# Designing a nanobody against the lnaA carrier domain

The target is the carrier domain of aldehyde reductase lnaA from Aspergillus flavus.

Target sequence: DNEDSTRGKLANLWASILGVPVPASNDNADFFLLGATSMQASLLISRIQKTFNVQVSLLTLYDNSSLIRLAGILEERI

Starting nanobody, numbered sequentially along the chain: QVQLQESGGGLVQAGGSLRLSCAASGRTFSIFFMGWFRQAPGTEREFVAAIKWSDGSLYYADSVKGRFTISIDKAKNTVYLQMNSLKPEDTAVYYCAALVPISIFSLEKYWGQGTQVTVSS

Here is the predicted structure of the unmutated complex.
């Protein structure tokens, strides 16, 4: 729930990209169920590189599309 | 190309139950998510529940948790929504949806025709 955490920063990126609120505390938030397009998915990957200095492939994003799963991937790669 | 066919809507009293079905046909082997959205008059279409095809992960809107259950019969490419303890606020057209990657760079969303659920008080 800490907005400075990996999960909190990621939720903020999702909200910025999707134009809707994304509570970091929502364990079941999923990028694509929130309405992301494939272009927004590509934008997220770019923003993740800028914010965390971590490369995430589109396939990795599809496989780990929930907030909690993707944050876990980022924490492994920071 | 994925076609979605819903069934199971209808009129029910508050506190009652309905079970919705959605059968997918066509190029169904690459479905990413399948699930349900709903839309009441004068509102935007809202997420209800979904299942991630690859690992079976289940997702629910807060408004339906504990009352609705999504399930799947992968052999029939059919998703079910068991709706219990229905409230008048659940009245809406329920749409089956599937998210399907056409390629790793392109994600398409398919919708069914919708089925009306009406919950009377």
């Amino acid at each position: 729930d800490n907005e400075d955490s990996t999960r909190g920063k990621l939720a903020n990126l999702w909200a910025s990209i999707l134009g809707v609120p994304v509570p970091a505390s929502n364990d079941n938030a999923d990028f694509f169920l929130l309405g992301a397009t494939s272009m927004q998915a590509s934008l997220l990957i770019s923003r993740i590189q800028k914010t965390f200095n971590v490369q995430v492939s589109l396939l990795t994003l599809y496989d780990n599309s929930s907030l909690i799963r993707l944050a876990g991937i980022l924490e492994e790669r920071i | 190309q994925v076609q979605l066919q819903e069934s199971g809507g209808g009129l029910v009293q508050a506190g009652g139950s309905l079970r919705l079905s959605c059968a997918a046909s066509g190029r169904t082997f690459s479905i990413f998510f399948m699930g349900w959205f709903r839309q009441a008059p004068g509102t935007e279409r809202e997420f209800v529940a979904a299942i991630k095809w690859s690992d079976g992960s289940l997702y629910y809107a807060d408004s339906v948790k504990g009352r609705f259950t999504i399930s799947i019969d992968k052999a029939k490419n059919t998703v079910y929504l068991q709706m219990n303890s229905l409230k008048p606020e659940d009245t809406a057209v329920y749409y089956c949806a599937a998210l399907v990657p056409i390629s790793i760079f392109s994600l398409e969303k398919y919708w069914g025709q919708g089925t009306q659920v009406t919950v009377s008080s």

Nothing here was measured in a laboratory; structures and binding effects alike are computational predictions.

## Round 1: Y59T

The binder's Tyr59, in CDR2, rests against target Asn28, Asp30 and Leu33. In which direction does Y59T shift affinity?

Prediction: Downward; affinity likely drops sharply. No reliable bound structure emerges, perhaps because threonine is too short to cover the patch under the ring. The starting design remains the baseline.

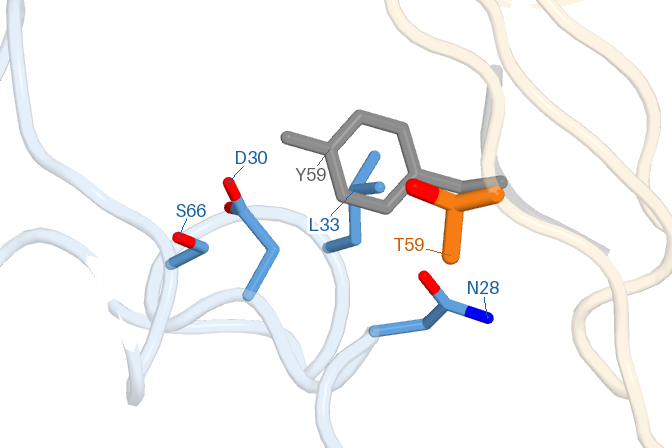
Y59T, with the old side chain gray, the new one orange, and target Asn28, Asp30, Leu33 and Ser66 blue. Here and below, any dashes link polar atoms that lie close in one sampled model; a bond that most other predictions lack is treated as absent in the text.

## Round 2: S57E and I104L

Ser57 in CDR2 has no stable target contact, while Ile104 in CDR3 hydrogen-bonds through its backbone to target Tyr62. Do S57E and I104L leave binding intact?

Prediction: Yes, and they are expected to improve it. Glu57 forms a salt bridge with target Arg69, and Leu104 keeps the backbone bond while adding packing against Tyr62. Either could explain the gain. Both join the baseline.

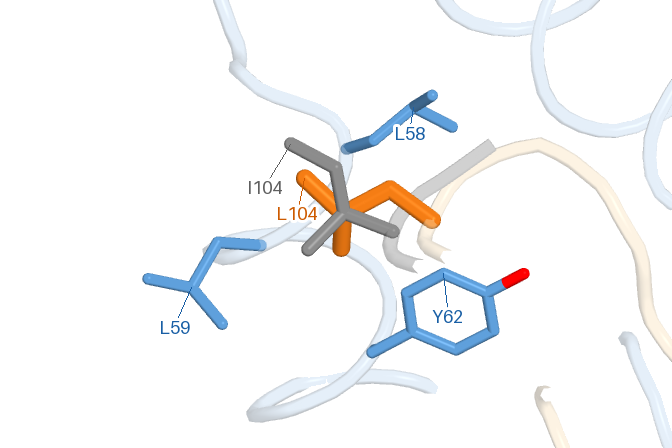
I104L with target Leu58, Leu59 and Tyr62.

## Round 3: F33Y and L107R

Phe33 in CDR1 contacts target Asp30 and Leu33, and Leu107 in CDR3 leans on target Phe32. Does the nanobody bind better with F33Y and L107R?

Prediction: No, likely far worse, and the variant cannot be placed with confidence. An added hydroxyl or charge may sit badly against these largely nonpolar partners. Neither change is kept.

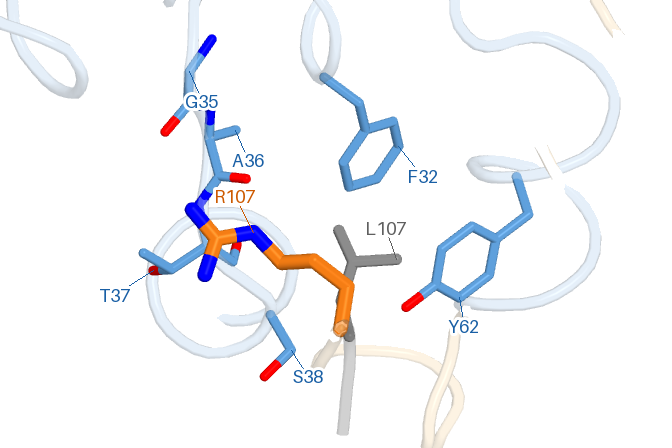
L107R overlaid on the earlier pose, with target Phe32, Gly35, Ala36, Thr37, Ser38 and Tyr62.

## Round 4: F32I

The binder's Phe32, in CDR1, meets the target's Phe32 and Tyr62. Would F32I help or hurt the interaction?

Prediction: Hurt, and badly in the model, so phenylalanine stays. Ile32 reaches only Tyr62. Binder Lys52 and Leu107 gain contacts, but Leu104 loses its hold on Tyr62 and binder Phe105 loses a backbone hydrogen bond to target Ser38. The ring may help seat CDR3.

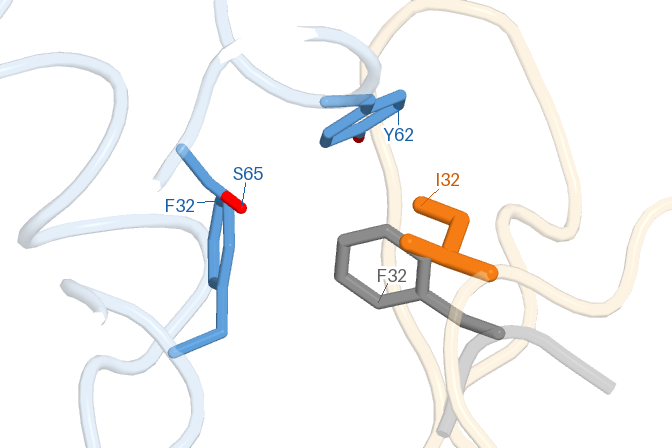
F32I with target Phe32, Tyr62 and Ser65.

## Round 5: K52R

Lys52 in CDR2 hydrogen-bonds to target Ser65 and the backbone of target Tyr62 and Asp63. Is K52R an upgrade?

Prediction: Yes, a predicted upgrade, and it enters the baseline. Arg52 trades the Asp63 bond for a salt bridge with target Asp30 and lies against target Arg69 despite their like charges. Binder Leu104 also gains contact with target Leu59. Arginine's longer reach and broad charged tip probably outweigh the repulsion.

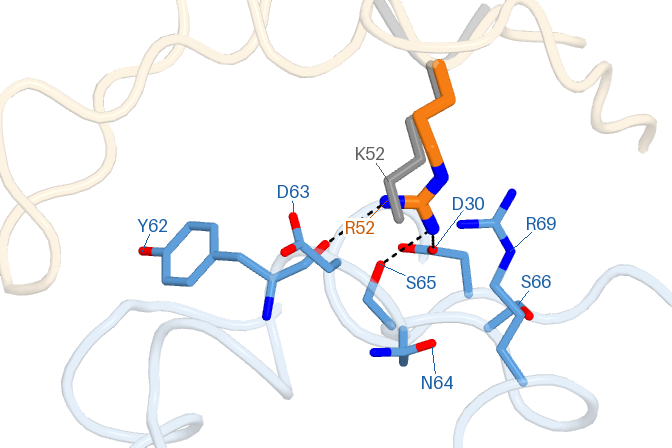
K52R with target Asp30, Tyr62, Asp63, Ser65 and Arg69.

## Round 6: A50L

Ala50 in CDR2 sits against target Leu33. Does binding drop with A50L?

Prediction: Yes, computed binding drops steeply, with no dependable complex. Leucine probably crowds a space that Leu33 already fills, so alanine stays.

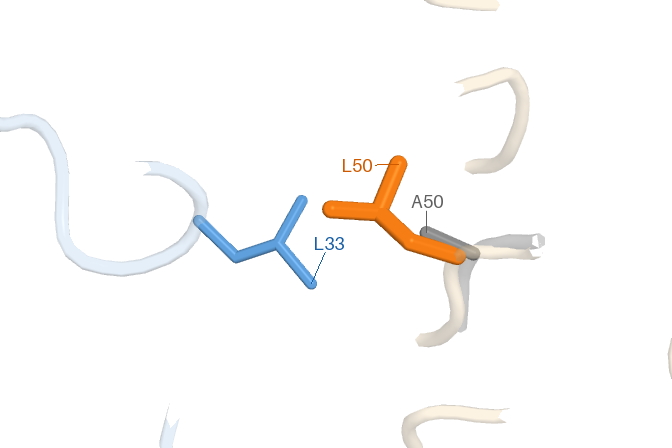
A50L overlaid on the earlier pose, with target Leu33.

## Round 7: S106D

Ser106 in CDR3 only grazes target Ser38. Which way does S106D move affinity?

Prediction: Neither way; affinity is likely about unchanged. Asp106 also just brushes Ser38, apparently too peripheral for its charge to matter. Binder Leu104 loses contact with target Leu59, and the baseline keeps serine.

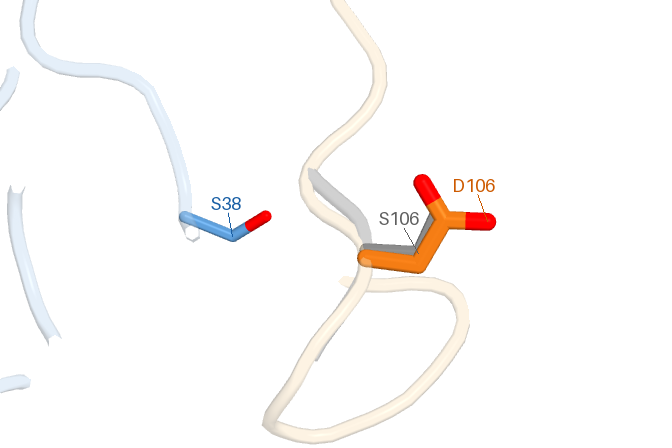
S106D with target Ser38.

## Round 8: Y59L and L107N

Binder Tyr59 now covers target Asn28, Asp30, Leu33 and Ser66, while binder Leu107 touches target Phe32. Does binding survive Y59L and L107N?

Prediction: No, the pair is expected to impair it severely, and no convincing bound arrangement appears. Losing the ring, putting a polar amide beside target Phe32, or both could be responsible. The baseline stands.

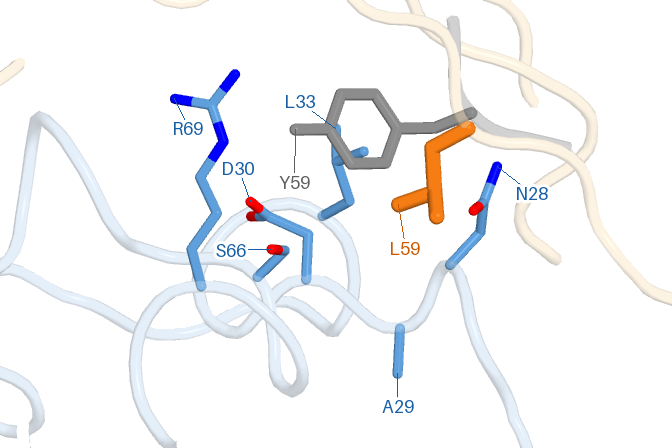
Y59L overlaid on the earlier pose, with target Asn28, Asp30, Leu33 and Ser66.

## Round 9: R52E and F105Y

Binder Arg52 pairs with target Asp30 and contacts Tyr62, Ser65 and Arg69. Phe105 in CDR3 touches target Leu58 and bonds through its backbone to target Ser38. Is binding better with R52E and F105Y?

Prediction: No, likely much worse, with the binder's placement uncertain. Glutamate may be repelled by Asp30, though the new hydroxyl at 105 could also contribute. Both changes are dropped.

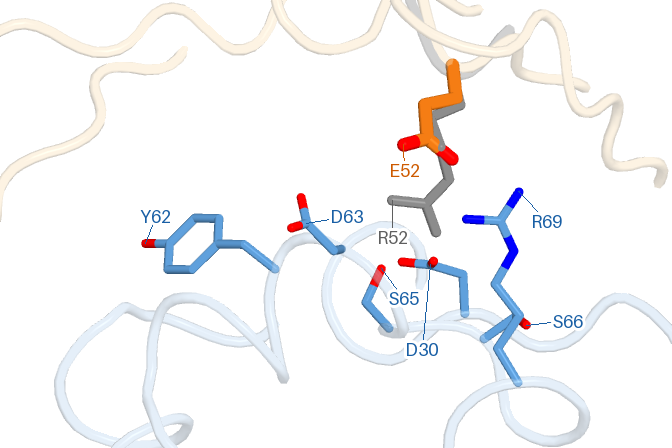
R52E overlaid on the earlier pose, with target Asp30, Tyr62, Asp63, Ser65 and Arg69.

## Round 10: K109R

Lys109 in CDR3 scarcely reaches target Gly35. Would K109R help or hurt?

Prediction: Help, according to the model. Arg109 settles against Gly35 and hydrogen-bonds to the backbone of target Phe32 and Ala36. Its guanidinium group can probably span backbone carbonyls that lysine's single amine cannot. The change joins the baseline.

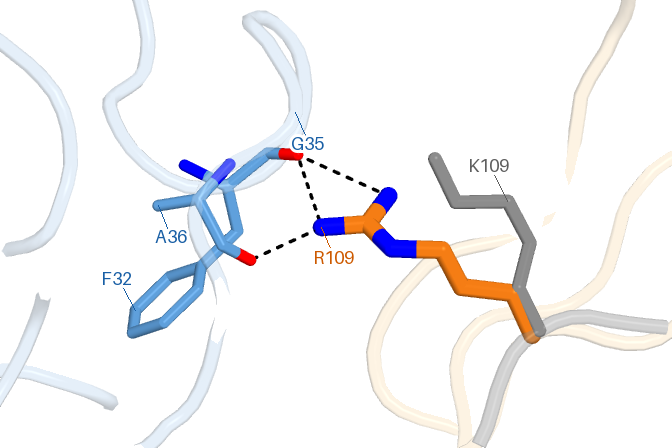
K109R with target Phe32, Gly35 and Ala36.

## Round 11: F33E

Binder Phe33 lies over target Asp30 and Leu33. Is F33E an upgrade?

Prediction: No, a large predicted downgrade, without a trustworthy bound structure. Glutamate plausibly removes nonpolar cover from Leu33 while bringing a negative charge near Asp30. Phenylalanine stays.

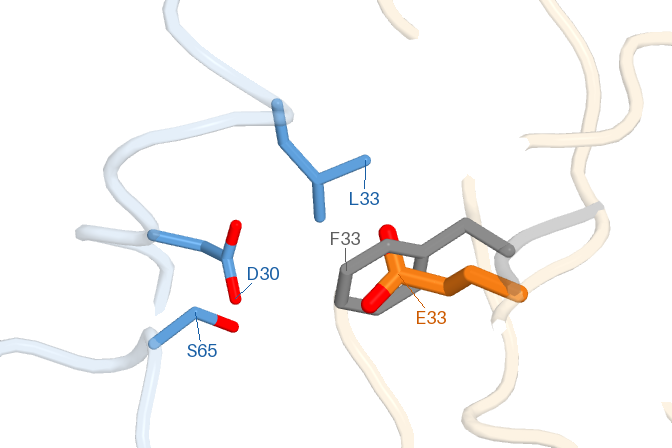
F33E with target Asp30, Leu33 and Ser65.

## Round 12: F32Y and L104V

Binder Phe32 contacts target Phe32 and Tyr62. Binder Leu104 nestles against target Leu58, Leu59 and Tyr62, with a backbone bond to the last. Does binding drop with F32Y and L104V?

Prediction: No, modelled binding holds about steady. Tyr32 keeps the ring contacts and adds hydrogen bonds to target Ser65 and the Tyr62 backbone, while Val104 loses only the packing against Tyr62. A gain and a loss may cancel, or both may be small. The baseline is unchanged.

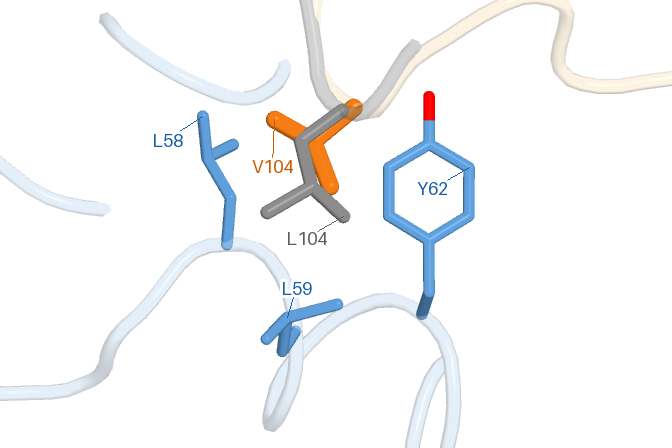
L104V with target Leu58, Leu59 and Tyr62.

## Round 13: Y59W

Binder Tyr59 spans target Asn28, Asp30, Leu33 and Ser66. In which direction does Y59W shift affinity?

Prediction: Downward; affinity likely falls a long way. Trp59 gains a hydrogen bond to the Asn28 backbone but loses Ser66, and binder Arg52 loses its packing against target Arg69. The larger ring may disturb the fit, though these contacts hardly explain so large a drop. Tyrosine stays.

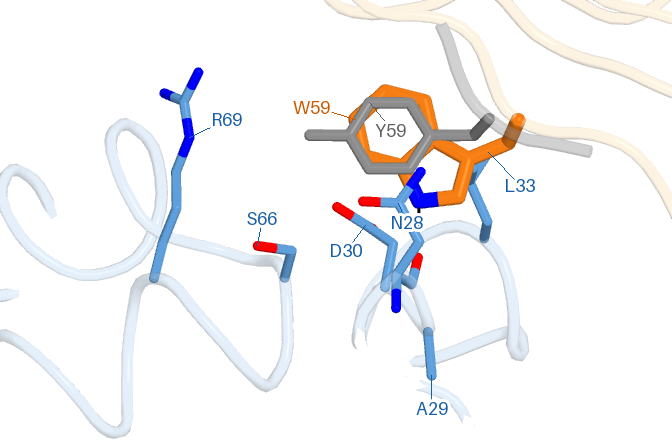
Y59W with target Asn28, Asp30, Leu33, Ser66 and Arg69.

## Round 14: E57T and R109K

Binder Glu57 forms a salt bridge with target Arg69, and binder Arg109 engages target Phe32, Gly35 and Ala36. Do E57T and R109K leave binding intact?

Prediction: No, they likely impair it greatly, and neither is kept. Thr57 offers Arg69 only a hydrogen bond, and Lys109 merely skims Gly35. Binder Leu58 also loses its backbone bond to target Asn28, and binder Leu104 its contact with target Leu58. Undoing round 10 probably explains some of the loss; the missing salt bridge may add to it.

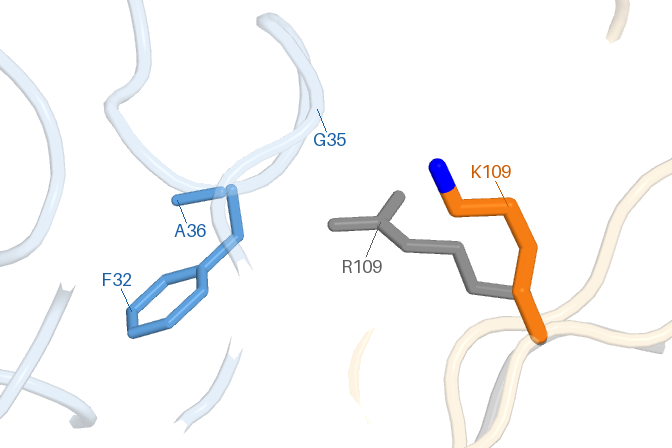
R109K with target Phe32, Gly35 and Ala36.

## Round 15: R52S and L104Y

Binder Arg52 links target Asp30, Tyr62, Ser65 and Arg69, while binder Leu104 fits against target Leu58, Leu59 and Tyr62. Does the nanobody bind better with R52S and L104Y?

Prediction: No, likely far worse, and the model settles on no clear complex. Serine may be too short for arginine's bonds, or tyrosine too bulky for leucine's place. The baseline stands.

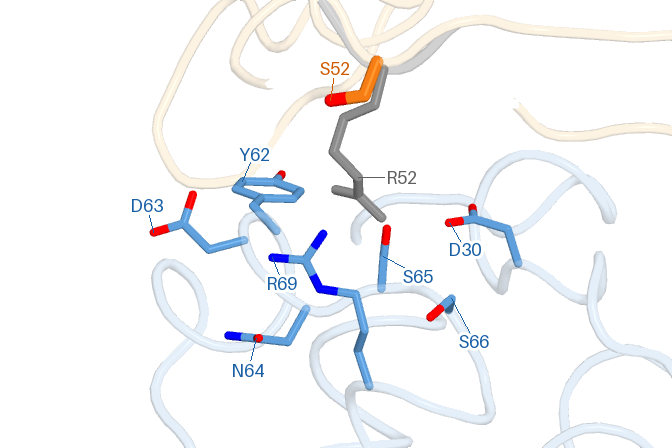
R52S with target Asp30, Tyr62, Asp63, Ser65 and Arg69.

## Round 16: S106N and L107V

Binder Ser106 lightly touches target Ser38, and binder Leu107 rests on target Phe32. Would S106N and L107V help or hurt?

Prediction: Hurt; computed binding weakens, so neither is adopted. Asn106 grazes target Ser38 and Tyr62, and Val107 contacts target Phe32 and Tyr62, but binder Leu104 loses its packing against Tyr62. CDR3 may shift into a poorer fit through either change.

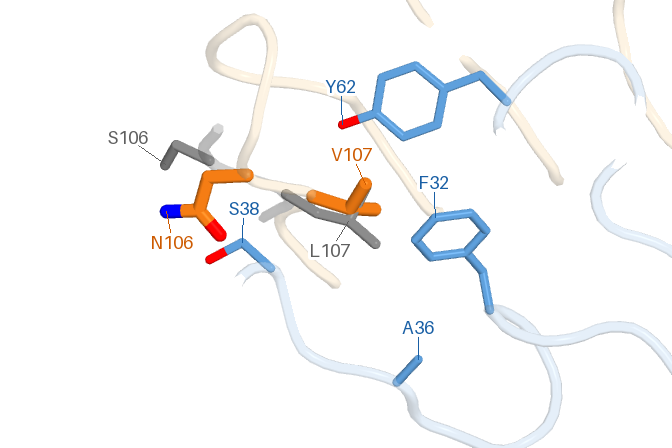
L107V and S106N with target Phe32, Ala36, Ser38 and Tyr62.

## Round 17: P101G

Pro101 in CDR3 presses against target Tyr62. Is P101G an upgrade?

Prediction: No, a predicted downgrade. Gly101 makes no lasting contact, binder Leu104 loses both its bond and its packing with Tyr62, and binder Tyr59 loses target Asp30. Proline's rigid ring probably shapes the loop as well as touching the target, and it stays.

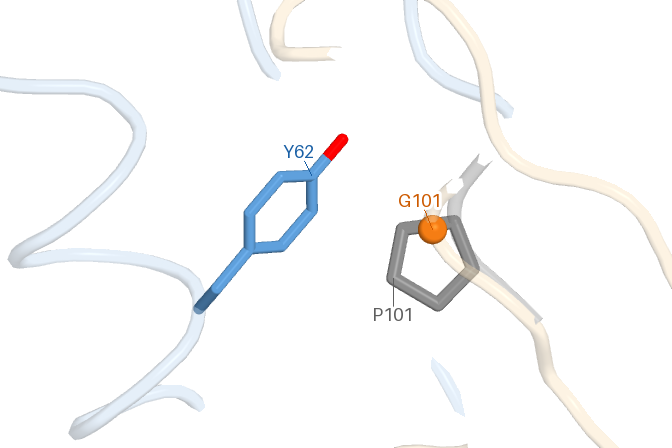
P101G with target Tyr62.

## Which design comes out best?

The baseline from round 10, carrying K52R, S57E, I104L and K109R, is predicted to bind far better than the start, and its interface is modelled with confidence.

Final sequence: QVQLQESGGGLVQAGGSLRLSCAASGRTFSIFFMGWFRQAPGTEREFVAAIRWSDGELYYADSVKGRFTISIDKAKNTVYLQMNSLKPEDTAVYYCAALVPISLFSLERYWGQGTQVTVSS

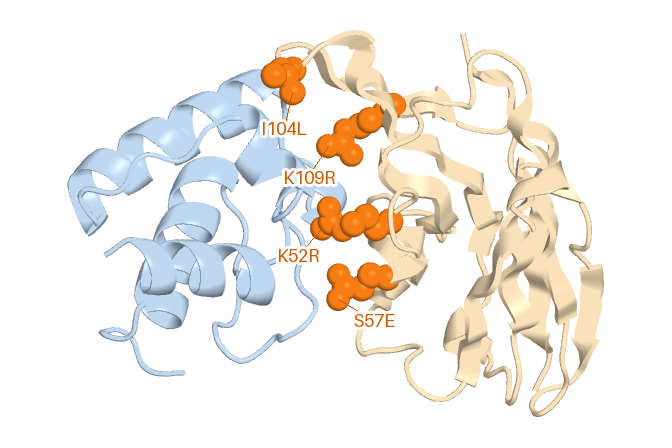
The final complex, with the target pale blue, the binder pale orange and the changed side chains as orange spheres.

## What does this target want from a binder?

The predictions favor a closely fitted nonpolar core. Target Leu33 is surrounded by the binder's aromatic Phe33, Phe47 and Tyr59 and its small Ala50. Target Phe32 and Tyr62 are covered by an aromatic ring at binder position 32, together with Leu99, Pro101, Leu104 and Leu107. Binder Phe105 extends this surface to target Leu58.

Around that core, they favor long charged side chains with specific partners: arginine at 52 for target Asp30, glutamate at 57 alongside Asp55 for target Arg69, and arginine at 109 for the target backbone. Glu57 and Leu104 arrive together, so their separate benefits are unknown.

They argue against leucine's bulk at 50, threonine or tryptophan at 59, losing the ring at 32, an acid at 33 and glycine at 101. Polar residues at 107 and short or acidic ones at 52 also look unfavorable, though they appear only in paired changes. Peripheral position 106 accepts aspartate without predicted benefit.